How does an antibody grip a helical surface where lysines and arginines lie among aspartates, polar amides and small nonpolar patches? That is the problem posed by this site on a metal-sensitive transcriptional regulator from Pseudomonadota. All structures and binding effects here are computed, not measured.

The target sequence is: MSNPCHKKHLVKLNRVTGQVEAIKRMIDDQRYCVDIITQIKAARSALKSIELSILETHMQSCLEKSCQANSKEVLEQRIAEIMKLLRKYQ

The starting antibody Fv is: VH: EVQLVQSGAEVKKPGSSVKVSCKASGGIFKKYIISWVRQAPGQGLEWMGAITGLYGVPNYAQKFQGRVTITADESTSTAYMELSSLRSEDTAVYYCARSDLGGYYFDYWGQGTLVTVSS VL: NFMLTQPHSVSESPGKTVTISCTRSSGSIAADLVQWYQQRPGSAPTTVIYENRRRFSGVPDRFSGSIDSSSNSASLTISGLKTEDEADYYCQSYDQSIEEEVFGGGTKLTVL

This is the structural model for those sequences.
Amino acid sequence: MSNPCHKKHLVKLNRVTGQVEAIKRMIDDQRYCVDIITQIKAARSALKSIELSILETHMQSCLEKSCQANSKEVLEQRIAEIMKLLRKYQ
Amino acid sequence: EVQLVQSGAEVKKPGSSVKVSCKASGGIFKKYIISWVRQAPGQGLEWMGAITGLYGVPNYAQKFQGRVTITADESTSTAYMELSSLRSEDTAVYYCARSDLGGYYFDYWGQGTLVTVSS
Amino acid sequence: NFMLTQPHSVSESPGKTVTISCTRSSGSIAADLVQWYQQRPGSAPTTVIYENRRRFSGVPDRFSGSIDSSSNSASLTISGLKTEDEADYYCQSYDQSIEEEVFGGGTKLTVL
């Protein structure tokens, strides 16, 4: 079984790259520390959102394949994988 | 010098589609994001979506999801926006705008393309 | 989802100072960097301010940007007003929750 494509999440990740570049410019400009910290927190939040989107894409693919397989054994394997991922990345 | 040159004005009937082009010159096309922003007569700016040249992956505003298709041709440094199922409310000037891969601000804007949808 | 609200119009005399506000409806104005664009009649927008207060290349230093967390707003300030500053001005930011660029409604600046 192949992993789903996560290429759609690259747009969000590229945006985070831009956030980091903007933070570097704010440091170079000697901006107020709270303003810099606020942008760092925004980048962390955006990275967490990407992490969750990647997990969601994988879980959707697992569920789709389980429904199409129409096999009790395949369904059980997919459910176990989903539960394992949920426990790991909660 | 960086320029974004758009295709000419179009007049369309309701229910049809329009495809606007945006040719970028100056710089390396795949390093930039091309966004599409429209402006209805007497109204403000409205973001429709964007495409990242490096990845070829479009992102659409939810309002236009299902009607808009944004593509890019790296070999000609040209982005395209196609809007389908046109209505009179889609009458607007359509701009392309460029940002770097970080995408935090638009540094250059195209001249705009007037699309008129009339019955 | 948040909206950016600008006054519909502002006016001021040549040589004076004007401030155009851009108020964010939900979430902090400080969370997402704010840009400002100028659009003269019949023309495409041009970039004036980015990243809250950085001036774009070629923009006079009489243009400045700021944010204020207490009013949850951004401001574009133009000092030493000239008749050539007469234009529409738009603020813009990014909504991470829906992954969209958000523009304010625009402000028509009249220089009397």

Binder residues are marked HC (heavy chain) or LC (light chain), and unmarked residues belong to the target. Numbering runs sequentially along each chain. Each variant is compared with its parent, the best design so far.

## LC positions 51 and 101

LC Glu51, in CDR-L2, rests against Ala22, forms a salt bridge with Arg25 and has a backbone hydrogen bond to Arg31. LC Glu101, in CDR-L3, pairs with Arg15. Would LC p.Glu51Gln/p.Glu101Asp be a gain or a loss for binding?

A predicted loss, so the parent stays. The complex cannot be modelled reliably. Neutralizing one acid and shortening the other may weaken their salt bridges, but neither replacement is tested alone.

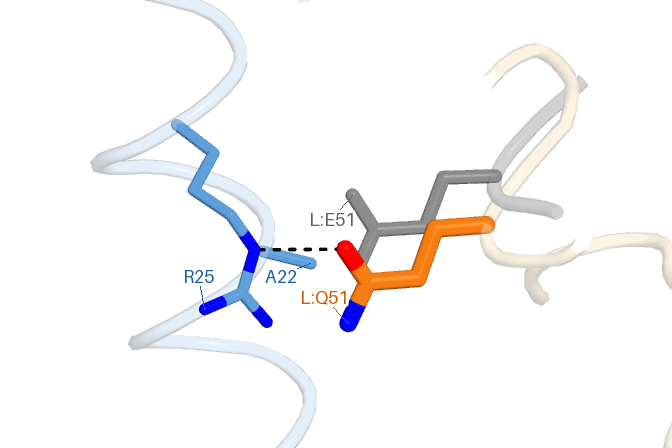
LC p.Glu51Gln beside Ala22 and Arg25, with the old side chain gray, the new one orange and target residues blue. Only one of the repeated predictions is pictured each time, with dashes for its possible hydrogen bonds; the description keeps to bonds found in a majority of the models.

## LC position 94

LC Tyr94, in CDR-L3, lies against Arg15. Can you order LC p.Tyr94Ser without worrying about losing binding?

Yes, predicted binding holds steady. The serine hydrogen-bonds to Arg15, perhaps making up for the missing ring. The replacement is not carried forward.

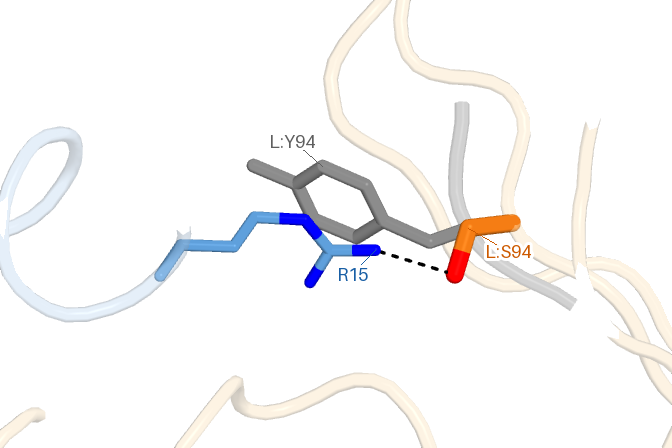
LC p.Tyr94Ser beside target Arg15.

## LC positions 32 and 52

LC Asp32, in CDR-L1, grazes Gln39, while LC Asn52, in CDR-L2, has no lasting contact with the target. How does the LC p.Asp32Gln/p.Asn52Ala variant bind compared with the parent?

It is predicted to bind more tightly and becomes the parent. The glutamine only brushes Arg15, Gln19, Gln39 and Ala42, and the alanine skims Arg31. Elsewhere, HC Tyr55 gains a hydrogen bond to Asn14 and LC Gln96 to Ser45, and LC Leu33 meets Met26, while HC Leu101 loses its backbone bond to Asn14. The benefit may be indirect and cannot be assigned to either replacement.

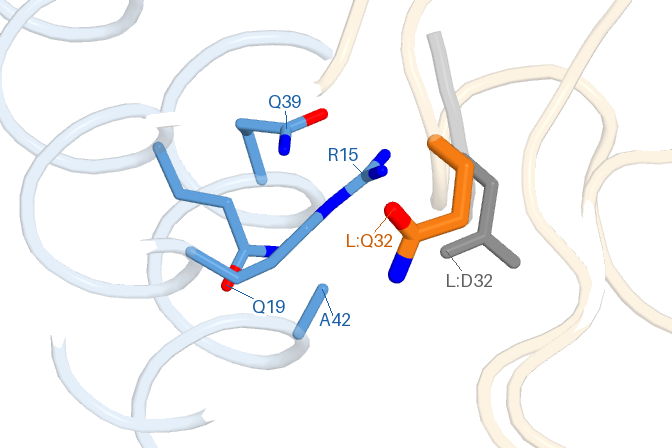
LC p.Asp32Gln among target Arg15, Gln19, Gln39 and Ala42.

## LC position 32

LC Gln32 touches its target neighbors only lightly. Would shortening it with LC p.Gln32Asn be a gain or a loss?

Neither, by prediction, and the glutamine stays. The asparagine just reaches Gln39. The recently gained contacts with Met26 and Ser45 disappear, suggesting that they are dispensable.

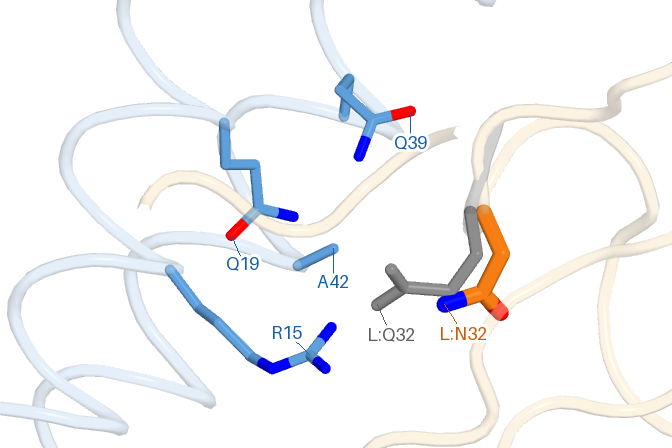
LC p.Gln32Asn among target Arg15, Gln19, Gln39 and Ala42.

## HC position 55 and LC position 54

HC Tyr55, in CDR-H2, leans on Leu10 and hydrogen-bonds to Asn14. LC Arg54, in CDR-L2, pairs with Asp29 and lies against Arg25, with Arg31 also nearby. Can you order HC p.Tyr55Trp/LC p.Arg54Lys without risking binding?

No, binding is expected to drop, so the parent stays. The tryptophan contacts Leu10 and Asn14 without the hydrogen bond, and the lysine keeps Asp29 but leaves Arg25. Losing either the hydroxyl or the arginine's broad packing surface could be responsible.

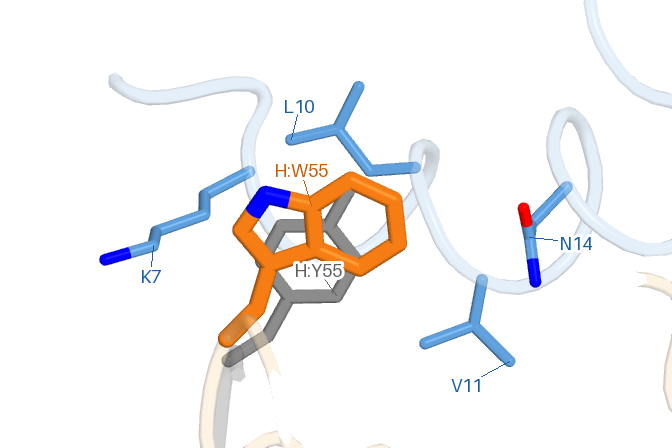
HC p.Tyr55Trp with target Lys7, Leu10, Val11 and Asn14.

## HC position 52

HC Thr52, in CDR-H2, makes glancing contact with Val11. How does HC p.Thr52His compare with the parent?

Its modelled binding is about the same, and it is set aside. The histidine sits against Asn14 and hydrogen-bonds to it, but HC Tyr55 loses its own bond there, so this looks like an even exchange.

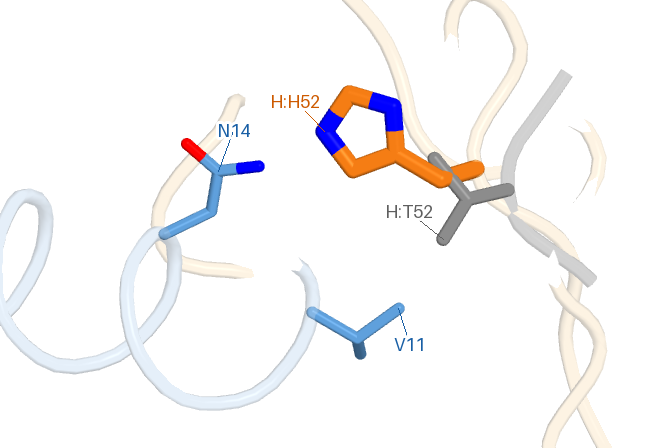
HC p.Thr52His beside target Val11 and Asn14.

## LC position 53

LC Arg53, in CDR-L2, lies against Arg31 despite their shared positive charge. Would LC p.Arg53Lys be a gain or a loss?

Neither is predicted, and the arginine remains. Lysine preserves both the packing and the charge, which probably explains the tie.

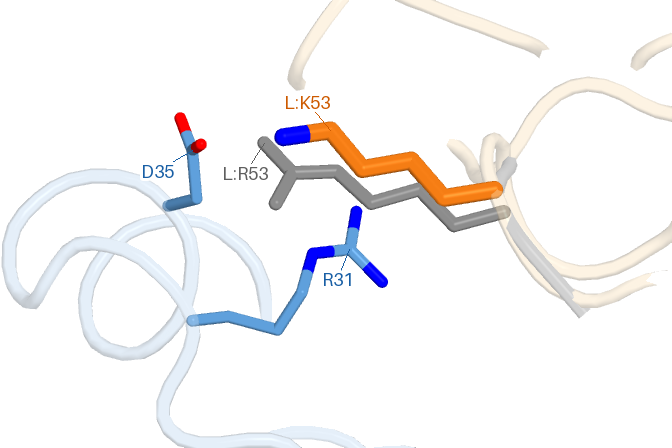
LC p.Arg53Lys with target Arg31 and Asp35.

## HC position 102

HC Gly102, in CDR-H3, skims Asn14, Arg15 and Gly18. Can you order the much bulkier HC p.Gly102Tyr without losing binding?

Yes, binding is expected to hold, though the parent is kept. The ring reaches Thr17 and Glu21, and HC Tyr104 settles against Gly18. There seems to be room here, but the added contacts bring no clear advantage.

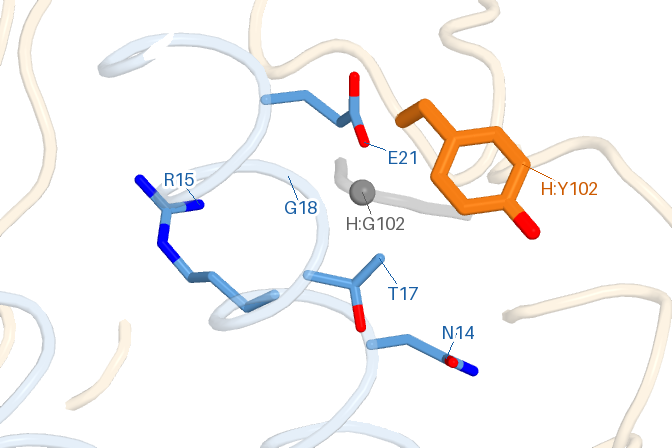
HC p.Gly102Tyr among target Asn14, Arg15, Thr17, Gly18 and Glu21.

## LC position 33

LC Leu33, in CDR-L1, rests on Met26 and Gln39. How does the LC p.Leu33Pro variant bind relative to the parent?

More tightly, by prediction, and it becomes the parent. Proline keeps Gln39 and gives up Met26. Nearby, LC Ala30 meets Asp35 and LC Ala31 gains a backbone hydrogen bond to Gln19, while HC Tyr104 contacts Gly18. The compact, rigid proline may shape the loop so that its neighbors fit better.

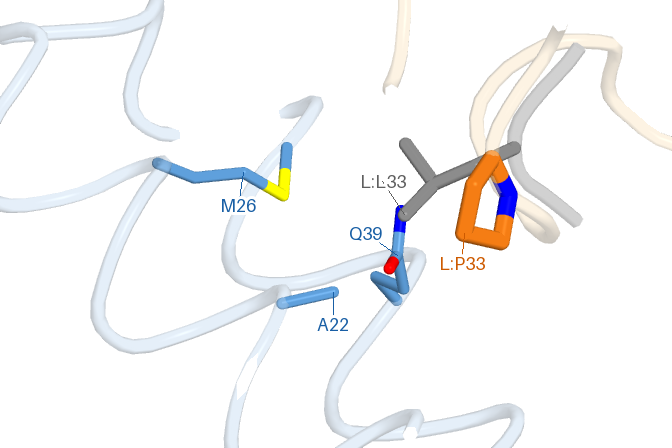
LC p.Leu33Pro with target Ala22, Met26 and Gln39.

## HC position 103 and LC position 54

HC Gly103, in CDR-H3, makes a backbone hydrogen bond to Arg15. LC Arg54 still touches Arg25 and pairs with Asp29. Would HC p.Gly103Lys/LC p.Arg54Glu be a gain or a loss?

A computed loss, so neither is kept. The lysine finds no stable partner, and the glutamate faces the negative Asp29. Turning a salt bridge into repulsion is a plausible cause, although replacing the flexible glycine may also hurt.

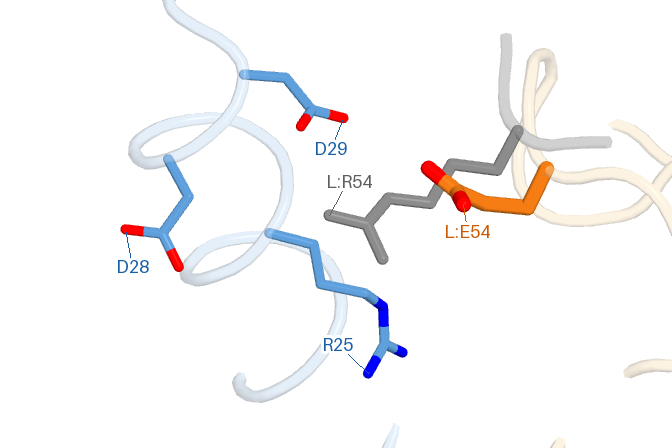
LC p.Arg54Glu with target Arg25, Asp28 and Asp29.

## HC position 104

HC Tyr104, in CDR-H3, now lies over Gly18. Can you order HC p.Tyr104Leu without worrying about binding?

Yes, binding is predicted to improve, and this variant becomes the parent. Leucine fits against Arg15, Gly18 and Gln19. Arg15 also changes partners, gaining a hydrogen bond with LC Gln32 while losing its bond to HC Gly103 and its salt bridge to LC Glu101. A smaller, branched side chain may better suit the helix surface that Gly18 leaves open.

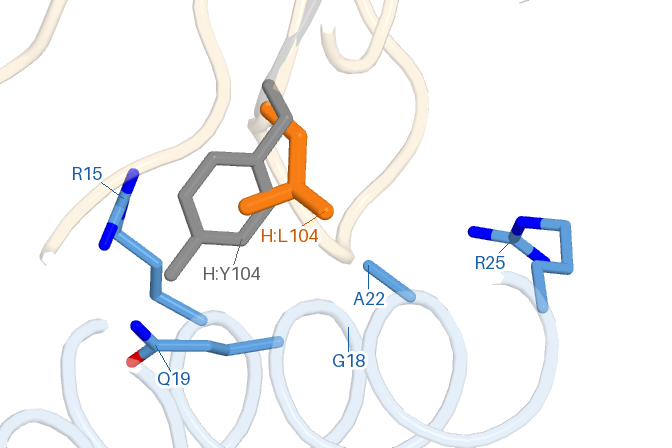
HC p.Tyr104Leu among target Arg15, Gly18, Gln19, Ala22 and Arg25.

## LC position 53 revisited

LC Arg53 remains against Arg31. How does LC p.Arg53Ser, which removes the binder's charge here, compare with the parent?

It is modelled to bind much as the parent does and is not adopted. Serine only grazes Asp29 and Arg31, and HC Tyr55 loses its Val11 contact and Asn14 hydrogen bond. Relief from repulsion may offset the lost contacts.

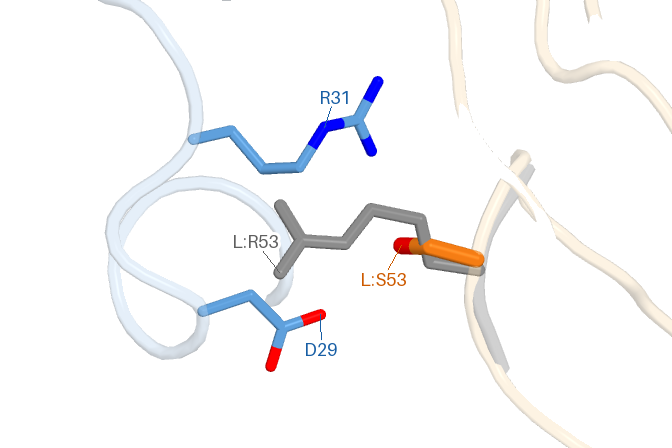
LC p.Arg53Ser beside target Asp29 and Arg31.

## LC position 33 revisited

LC Pro33 sits against Gln39. Would LC p.Pro33Tyr be a gain or a loss?

A predicted loss, so proline stays. Tyrosine contacts Gln19, Ala22, Met26 and Gln39 and hydrogen-bonds to the backbone of Gln19 and Ile23. However, the backbone bond of LC Ala31 moves from Gln19 to Gln39, and both LC Ala30 and framework residue LC Ser69 lose their hold on Asp35. As with leucine here, a larger side chain seems to gain contacts at its neighbors' expense.

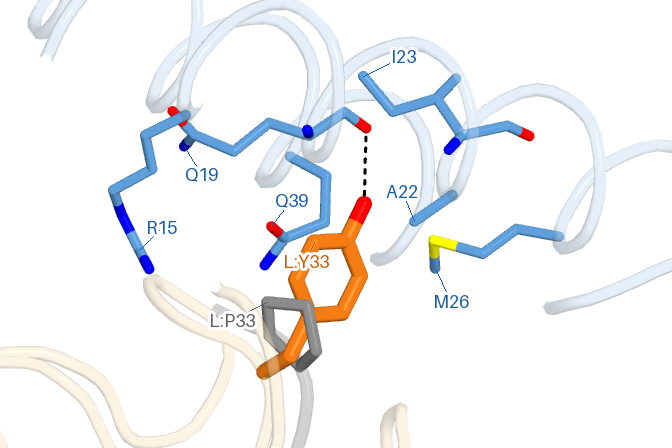
LC p.Pro33Tyr among target Gln19, Ala22, Ile23, Met26 and Gln39.

## LC position 31

LC Ala31, in CDR-L1, has a backbone hydrogen bond to Gln19. Can you order LC p.Ala31Leu without sacrificing binding?

Yes, computed binding stays about level, and the parent is retained. Leucine leans on Thr38 while the Gln19 bond disappears, possibly a balanced trade.

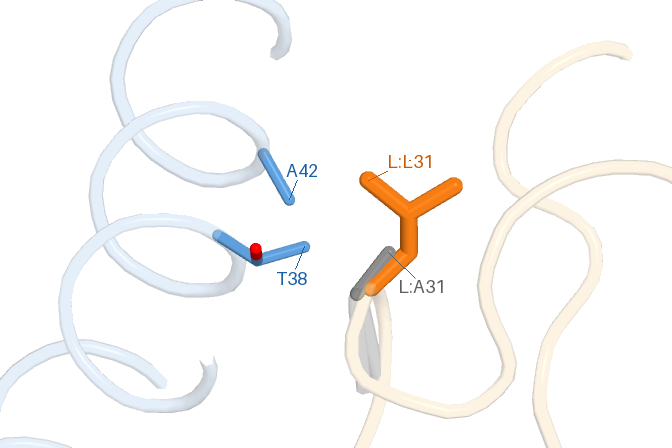
LC p.Ala31Leu beside target Thr38 and Ala42.

## HC position 104 and LC position 51

HC Leu104 covers Arg15, Gly18 and Gln19, while LC Glu51 touches Ala22 and pairs with Arg25. How does HC p.Leu104Glu/LC p.Glu51Ile bind compared with the parent?

It is predicted to bind far more weakly and is dropped. The new glutamate touches Gly18, bonds to the Ala22 backbone and takes over the Arg25 salt bridge, while isoleucine lies against Ala22 and Arg25. CDR-L1 loses hydrogen bonds to Arg15, Gln19 and Gln39. Swapping the acidic and nonpolar positions may bury charge and shift the fit, though the replacements' effects cannot be separated.

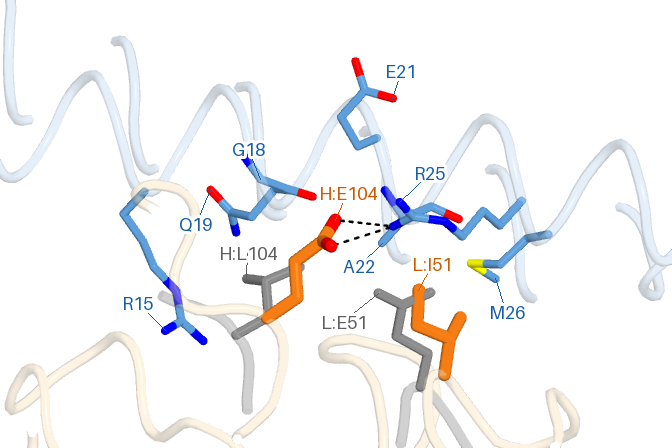
HC p.Leu104Glu/LC p.Glu51Ile among target Arg15, Gly18, Gln19, Ala22 and Arg25.

## LC position 30

LC Ala30, in CDR-L1, rests against Asp35 and Thr38 and has a backbone hydrogen bond to Gln39. Would LC p.Ala30Lys be a gain or a loss?

A predicted loss, and alanine stays. Lysine forms a salt bridge with Asp35 and keeps the Gln39 bond. Yet LC Ser69 loses its bond to Asp35, LC Ala31 its bond to Gln19, and LC Pro33 its contact with Gln39. Accommodating the long side chain probably costs more than the charge pair returns.

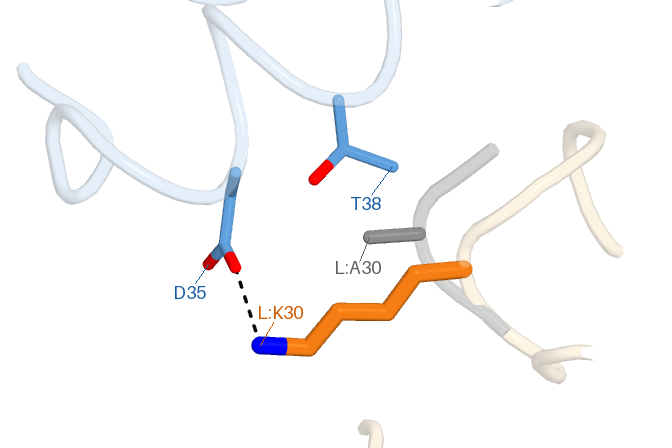
LC p.Ala30Lys beside target Asp35 and Thr38.

## What the predictions favor

The best design carries HC p.Tyr104Leu and LC p.Asp32Gln/p.Leu33Pro/p.Asn52Ala. Its predicted binding is far better than that of the start, and its interface is modelled with moderate confidence.

Its sequence is: VH: EVQLVQSGAEVKKPGSSVKVSCKASGGIFKKYIISWVRQAPGQGLEWMGAITGLYGVPNYAQKFQGRVTITADESTSTAYMELSSLRSEDTAVYYCARSDLGGLYFDYWGQGTLVTVSS VL: NFMLTQPHSVSESPGKTVTISCTRSSGSIAAQPVQWYQQRPGSAPTTVIYEARRRFSGVPDRFSGSIDSSSNSASLTISGLKTEDEADYYCQSYDQSIEEEVFGGGTKLTVL

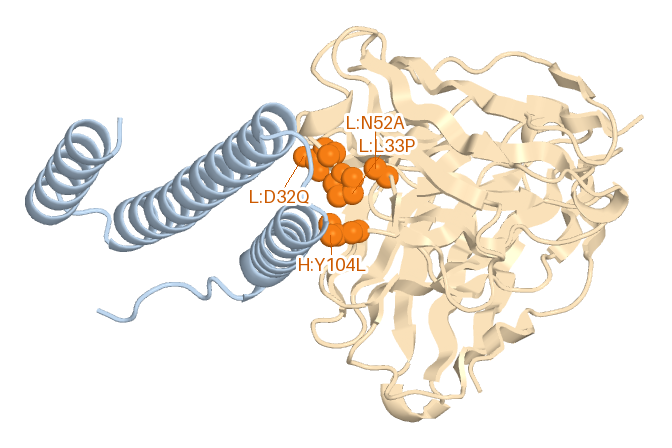
The whole final complex, with the target pale blue, the binder pale orange and side chains that differ from the start as orange spheres.

The predictions most clearly favor a medium-sized nonpolar side chain at HC 104, over Gly18, and a compact CDR-L1 facing Asp35 and Gln39, with alanine at LC 30 and proline at LC 33. A neutral amide at LC 32 is favored together with alanine at LC 52.

Paired replacements suggest keeping an acid at LC 51 for Arg25, arginine at LC 54 for Asp29, and tyrosine at HC 55 for Leu10 and Asn14. LC Gln96 bonds to Ser45 and LC Glu99 pairs with Lys12, though neither is varied. HC 52 and 102 and LC 31, 53 and 94 tolerate the replacements tried.

The predictions argue against bulk at LC 30 or 33 and, less directly, against an acid facing Asp29 or swapping the chemistry of HC 104 and LC 51. On this target, they favor side chains that fit while leaving the surrounding loop well seated.